User: Here is the target, a methyltransferase from the Terrabacteria group, or possibly one domain of it: MNNKVCVDLIVPSVEERYNVFIPVNKKTIEIIFLLNKAINDMTDGNFLISEHLSLINADTGAIYNVDNTFLENKILNGTKLILL

And here is the starting nanobody: QVQLVESGGGLVQAGGSLRLSCAASGRIDSNMLMGWFRQAPGKERESVAAILWKNGNTHYADSVKGRFTISRDNSKNTVYLQMNSLKPEDTAVYYCAAFRLWSRDFSTKYFYWGQGTQVTVSS

Predicted complex (target, then binder):
Amino acid sequence: MNNKVCVDLIVPSVEERYNVFIPVNKKTIEIIFLLNKAINDMTDGNFLISEHLSLINADTGAIYNVDNTFLENKILNGTKLILL
Amino acid sequence: QVQLVESGGGLVQAGGSLRLSCAASGRIDSNMLMGWFRQAPGKERESVAAILWKNGNTHYADSVKGRFTISRDNSKNTVYLQMNSLKPEDTAVYYCAAFRLWSRDFSTKYFYWGQGTQVTVSS
């Protein structure tokens, strides 16, 4: 059973694009927290960490419910996400 | 290539309004996100508002919801930011930006920024 998805993550504020593996059973709010820290570290502190960021589907513009897991949000392999 | 030119910044008293414009030269297509970012002195750049070119769906930072409205005019390749009920905390350089969401051409430029326009909100 596949418990991770590979997604394309676009982070406009730091002009970066990442390919990341995300456990499907973690809540989206937890994933956003981990992404904040990882991106801040990778950009040597140039990324503004914020508890108010959203994950957005790049094809539809829909804002994902942060209380859902990636599985519950139906995020699949190859999904393009925007972190704003 | 896309070039972005902002206009409409200035000095305004708290409670006032401003309308920012961003004219794009070059092609803006359904594969792009356009938006406004701002950077206050001593702070990192932050998202303000964005619009998905494909369908017009919008996103706003929590700090501006209900006060700012992003909109577009496809015929003029222009994005607008209507800023109402301005606060001193909104003081920043505002940047128009365009982001290509994907491309099959690996060498494609994905991120385009304007020069910025200063917005100063006095108390």

Where do they meet?

Expert: The site includes hydrophobic target residues I10, P12, I56, I63, I82 and L84, a polar strand from E15 to R17, and a loop from A58 to I63. All three CDRs and part of the binder's framework take part. Numbering is sequential along each chain, not an antibody scheme. Every structure and change in binding here is a prediction, with nothing measured.

User: What does L33I/N57Y do to the binder?

Expert: Predicted affinity falls. In CDR2, N57 hydrogen bonds to the backbone of target T60, whereas tyrosine only lies against that loop. In CDR1, I33 merely grazes target I82, which leucine rested on. Either loss could matter, and the start remains the best design so far.

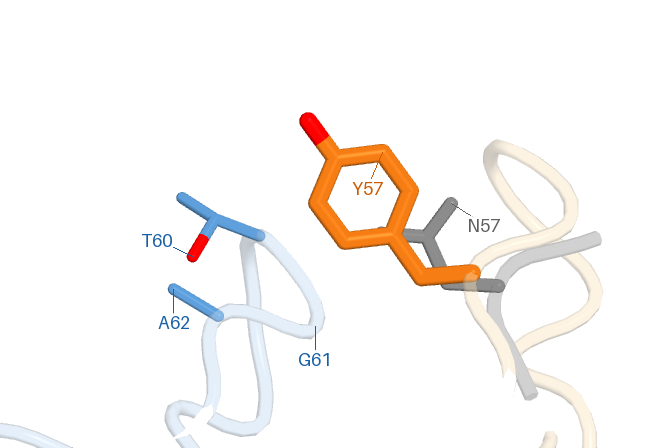
N57Y beside target T60, G61 and A62, with the old side chain gray, the new one orange and the target blue. Only one of the repeated predictions is pictured each time, with dashes for its possible hydrogen bonds; the text follows the consensus of the predictions, so the two can differ.

User: And K54Y/H59V, both in CDR2?

Expert: This design is predicted to bind more weakly. Y54 loses the lysine's hydrogen bond to the backbone of target D59. V59 still reaches target I56 and I63, but gives up the histidine's hydrogen bond to S54 and its contact with L84. Neither new side chain replaces the lost polar interaction.

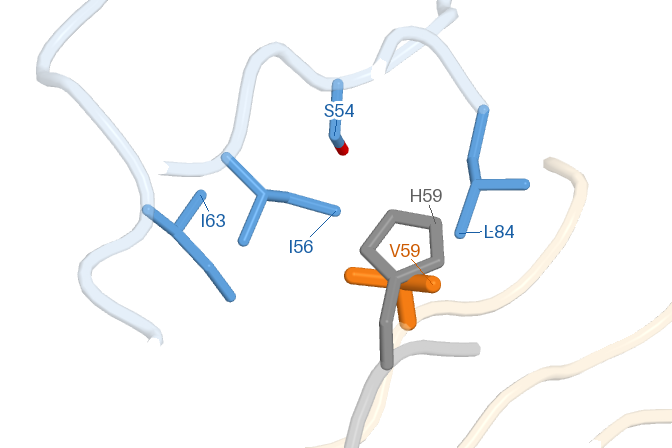
H59V with target S54, I56, I63 and L84.

User: What about R104S in CDR3?

Expert: Predicted affinity is essentially unchanged. Neither arginine nor serine makes lasting contact with the target, and the substitution is not kept.

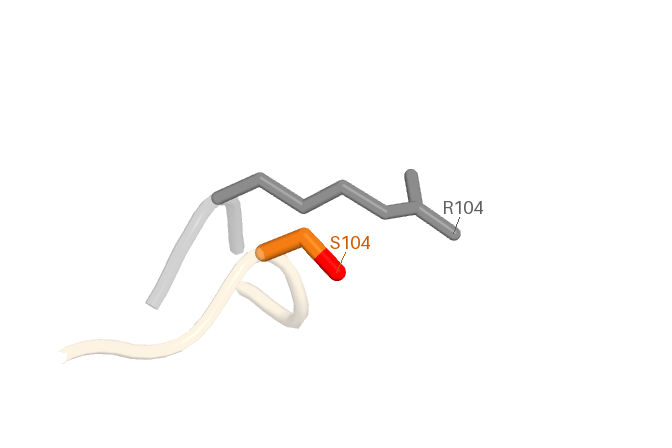
R104S, with no target residue close enough to draw.

User: How does L101S fare?

Expert: Predicted affinity rises, making this the best design so far. The CDR3 leucine touched target I10, A58 and I82, while serine touches I10 and K80. Binder F99 now reaches target I82, N57 meets target G61, and framework R45 forms a salt bridge with target E15. The smaller side chain may give its neighbours room to settle.

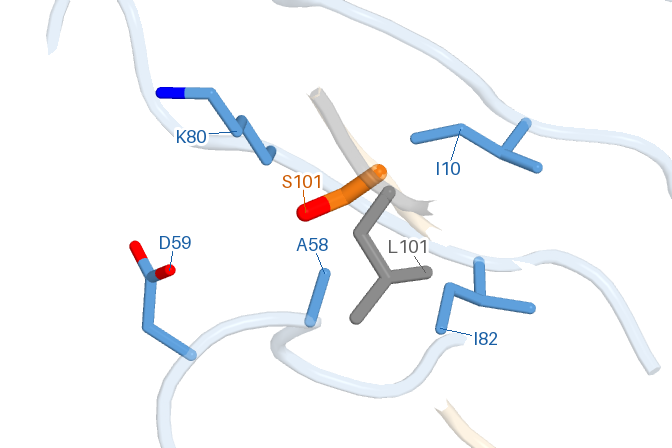
L101S among target I10, A58, D59, K80 and I82.

User: Suppose D105S/Y110S is added to that.

Expert: The pair lowers predicted affinity and is dropped. Position 105 is off the interface with either residue. Y110, also in CDR3, lay against target R17, and serine offers a hydrogen bond instead. An aromatic ring may suit the arginine's flat end better, though the substitutions are not separated here.

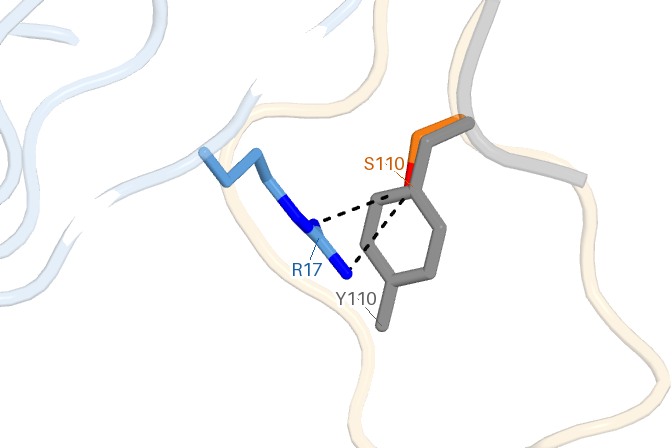
Y110S next to target R17.

User: What happens with F99V/S101L?

Expert: It is predicted to bind more tightly and becomes the best design so far. V99 keeps the contact with target P12 but leaves I82, while the restored leucine regains target I10, A58 and I82. This design differs from the start only by F99V, so valine earns the credit for that net gain. Perhaps F99 and L101 crowd each other, and shrinking either helps.

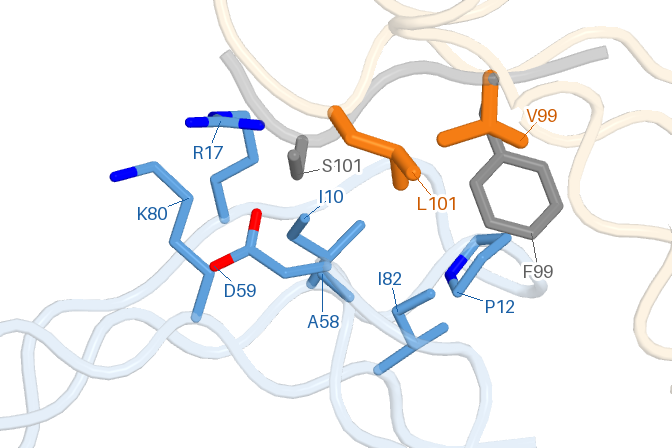
S101L and F99V with target I10, P12, R17, A58, D59, K80 and I82.

User: And A50P/N57S in CDR2?

Expert: Predicted affinity falls sharply. Proline sits more firmly against target L84 than alanine did, but S57 loses the hydrogen bond to the backbone of target T60. Binder H59 also loses its bond to target S54. Proline may distort the strand supporting these contacts.

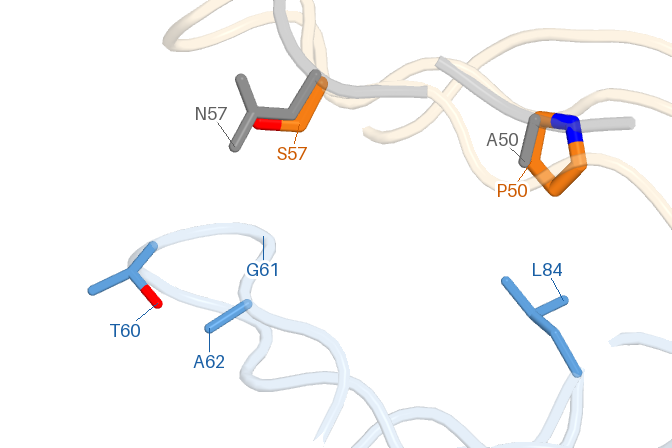
N57S and A50P with target T60, G61, A62 and L84.

User: Does T108S matter?

Expert: Predicted binding holds steady. This CDR3 position has no regular partner on the target before or after, and threonine stays.

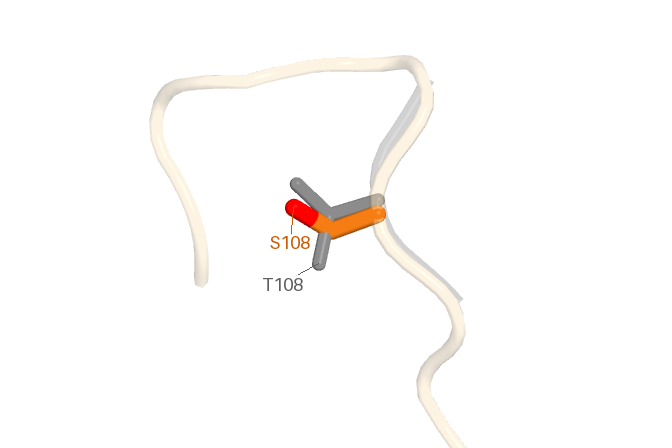
T108S, with no target residue within drawing range.

User: What about R104S again, now alongside V99?

Expert: Again predicted affinity hardly moves. Position 104 still makes no persistent contact, and arginine is retained.

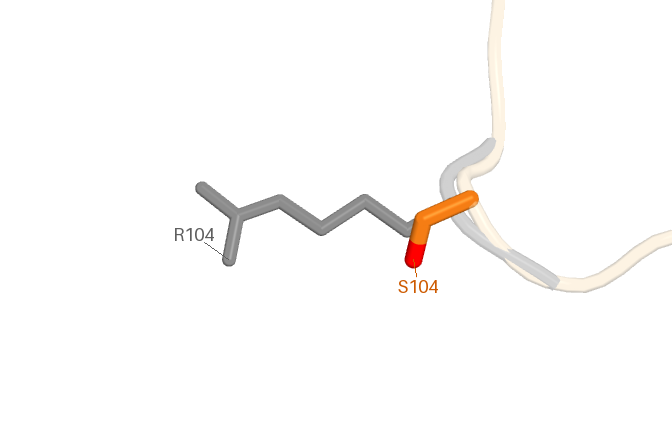
R104S, without any target residue near enough to show.

User: How about L52R/L101V?

Expert: This design is predicted to bind far more weakly. In CDR2, L52 rested against target T60, while L101 covered target I10, A58 and I82. A long, charged residue and a shorter hydrophobic one might spoil those fits, but the model cannot place the variant reliably, so its contacts are unknown.

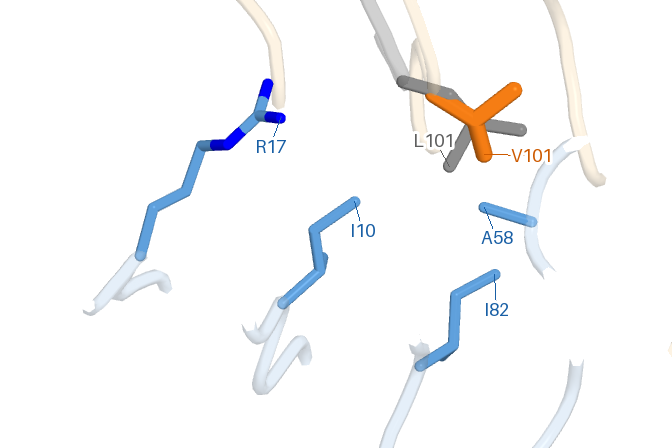
L101V with target I10, R17, A58 and I82.

User: What comes of L33E/L52F?

Expert: Predicted affinity drops steeply, and the binding position is uncertain. L33 lay at the edge of target I82 and L84, where a carboxylate would find little to pair with. Phenylalanine may also be too bulky for the leucine's place against target T60.

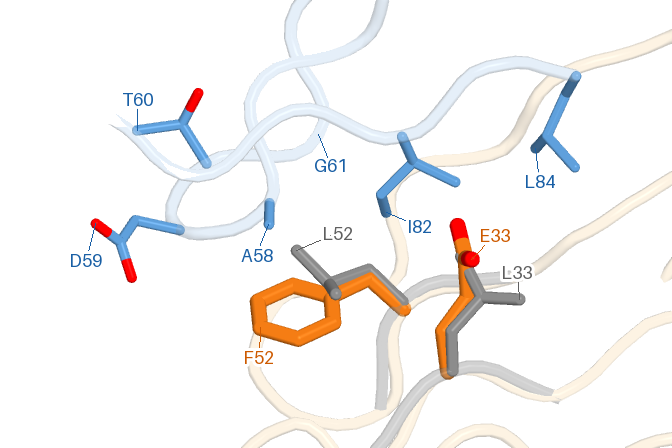
L52F and L33E laid onto the earlier pose, with target A58, D59, T60, G61, I82 and L84.

User: And A50E/F111H?

Expert: There is a large fall in predicted affinity, with no dependable model of the complex. In CDR3, F111 spanned target I10, P12 and E15 to R17, a surface that the smaller, more polar histidine may cover poorly. E50 would also put a charge near hydrophobic target L84.

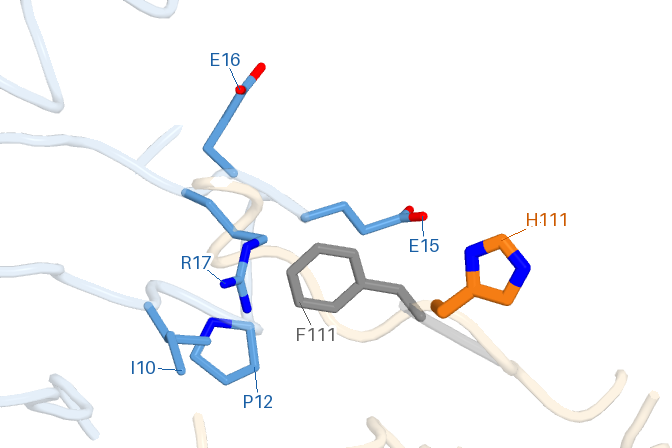
F111H laid onto the earlier pose, with target I10, P12, E15, E16 and R17.

User: What does N57G/L101I do?

Expert: Predicted affinity stays about level, and the pair is not kept. Glycine gives up the hydrogen bond to target T60. Isoleucine keeps target I10 and A58, loses I82 and gains a backbone hydrogen bond to R17. The effects may cancel, or the N57 bond may simply be dispensable.

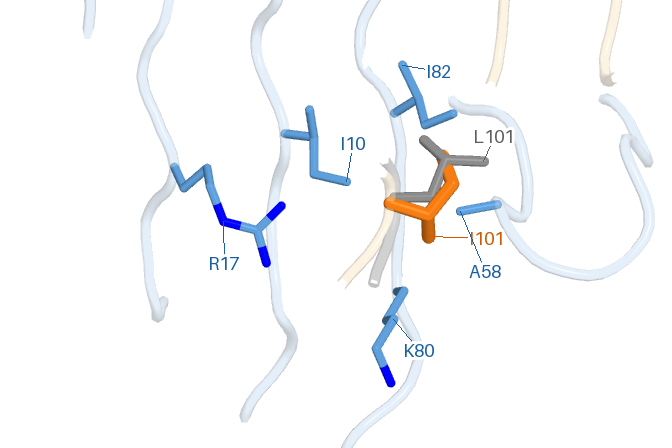
L101I with target I10, R17, A58, K80 and I82.

User: And N57R/F111I?

Expert: Much weaker binding is predicted, and no trustworthy arrangement emerges. Arginine is far longer than the asparagine that reached target T60, and isoleucine lacks the flat ring that spread from target I10 to R17. Either could be responsible.

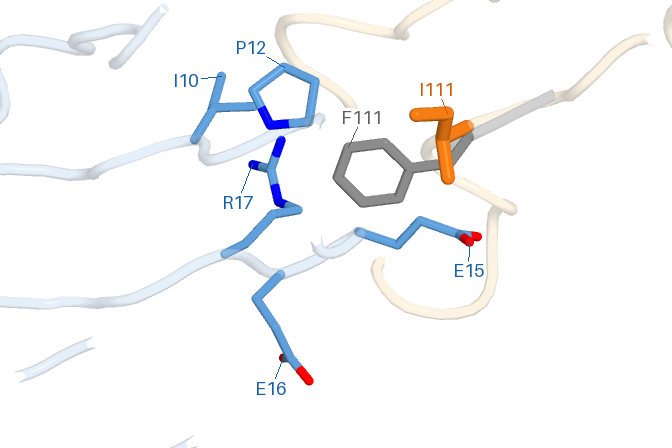
F111I laid onto the earlier pose, with target I10, P12, E15, E16 and R17.

User: What about two lysines, H59K/L101K?

Expert: Predicted affinity falls a long way, and the nanobody docks differently. K59 leaves the histidine's site around target S54 and I56 for I49 and S50. K101 abandons target I10, A58 and I82 and only brushes L34. The original, largely hydrophobic sites probably accommodate these charges poorly.

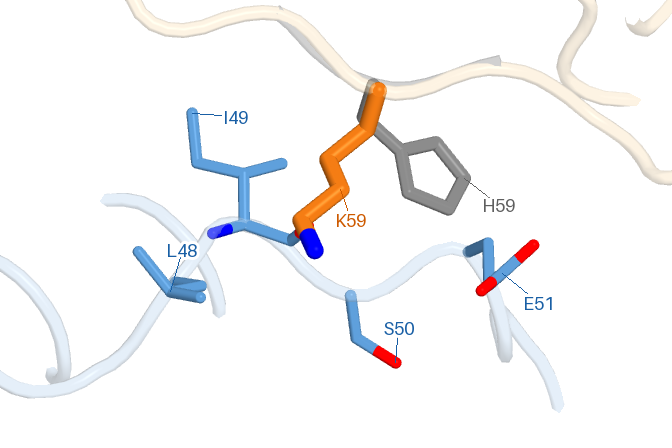
H59K with target L48, I49, S50 and E51, the old binder laid onto the new pose.

User: How does L33R/H59I turn out?

Expert: It is predicted to bind much more weakly, with its placement unresolved. Arginine would bring a charge toward target I82 and L84. Isoleucine, like valine earlier, cannot supply the histidine's hydrogen bond to target S54.

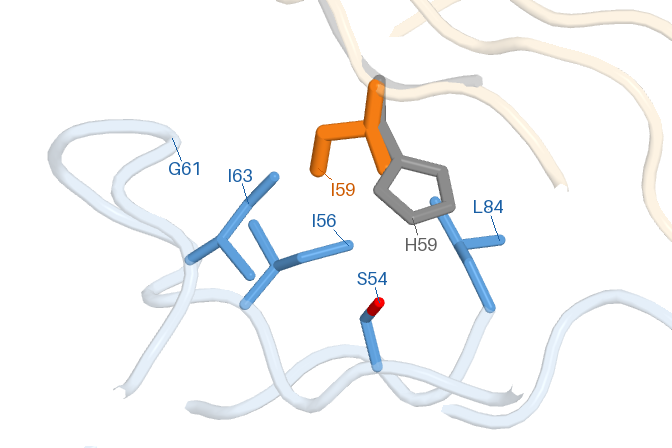
H59I laid onto the earlier pose, with target S54, I56, G61, I63 and L84.

User: And R104S/D105S?

Expert: Predicted affinity rises, giving a new best design so far. Neither position holds the target before or after. Elsewhere, binder K54 forms a salt bridge with target D59, L33 regains target I82, and L101 trades target A58 for a backbone hydrogen bond to K80. R104S alone was neutral, which points to D105S or the combination. The effect seems indirect, perhaps through the shape of CDR3.

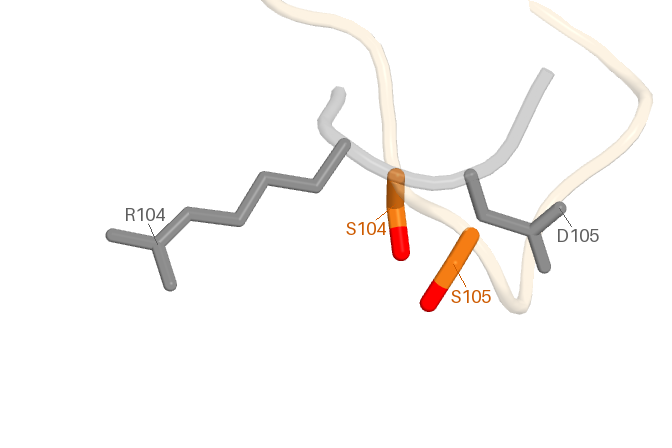
R104S and D105S, with no target residue close enough to draw.

User: What about H59Q/F111E?

Expert: Predicted affinity plunges, and the model gives no reliable complex. Glutamine can hydrogen bond but lacks the ring that lay against target I56, I63 and L84. Glutamate would replace the phenylalanine's broad contact with a negative charge beside target E15 and E16.

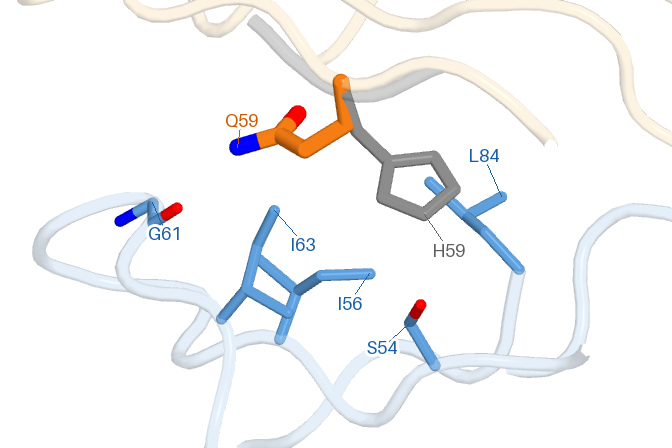
H59Q laid onto the earlier pose, with target S54, I56, G61, I63 and L84.

User: Which design is best overall, and what does this target want?

Expert: The best carries F99V/R104S/D105S and is predicted to bind far more tightly than the start, with a confidently modelled interface: QVQLVESGGGLVQAGGSLRLSCAASGRIDSNMLMGWFRQAPGKERESVAAILWKNGNTHYADSVKGRFTISRDNSKNTVYLQMNSLKPEDTAVYYCAAVRLWSSSFSTKYFYWGQGTQVTVSS

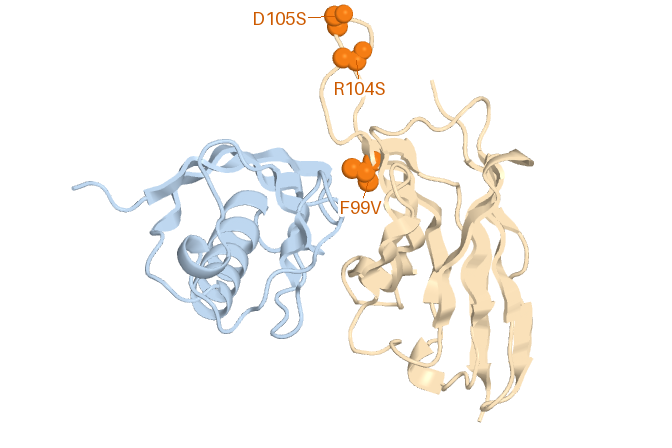
The final complex, with the target pale blue, the binder pale orange and side chains that differ from the start as orange spheres.

In CDR3, the predictions favor a compact valine at 99 against target P12, paired with leucine at 101 against I10 and I82, although 101 has some latitude. They favor aromatic rings at 110 and 111 along the target's E15 to R17 strand, and serines together at the noncontacting positions 104 and 105.

In CDR2, they favor H59, which combines a hydrogen bond to target S54 with hydrophobic contact, and polar K54, N55 and N57 facing target D59 and T60. Leucines at 33 and 52 meet target I82 and T60. In the framework, F37 covers target P12 and L84, while R45 and W113 engage target E15.

The predictions disfavor new charges at 33, 50, 52, 59, 101 or 111, proline at 50, and losing the rings at 59, 110 or 111. Those substitutions all came in pairs, so each individual warning is an inference.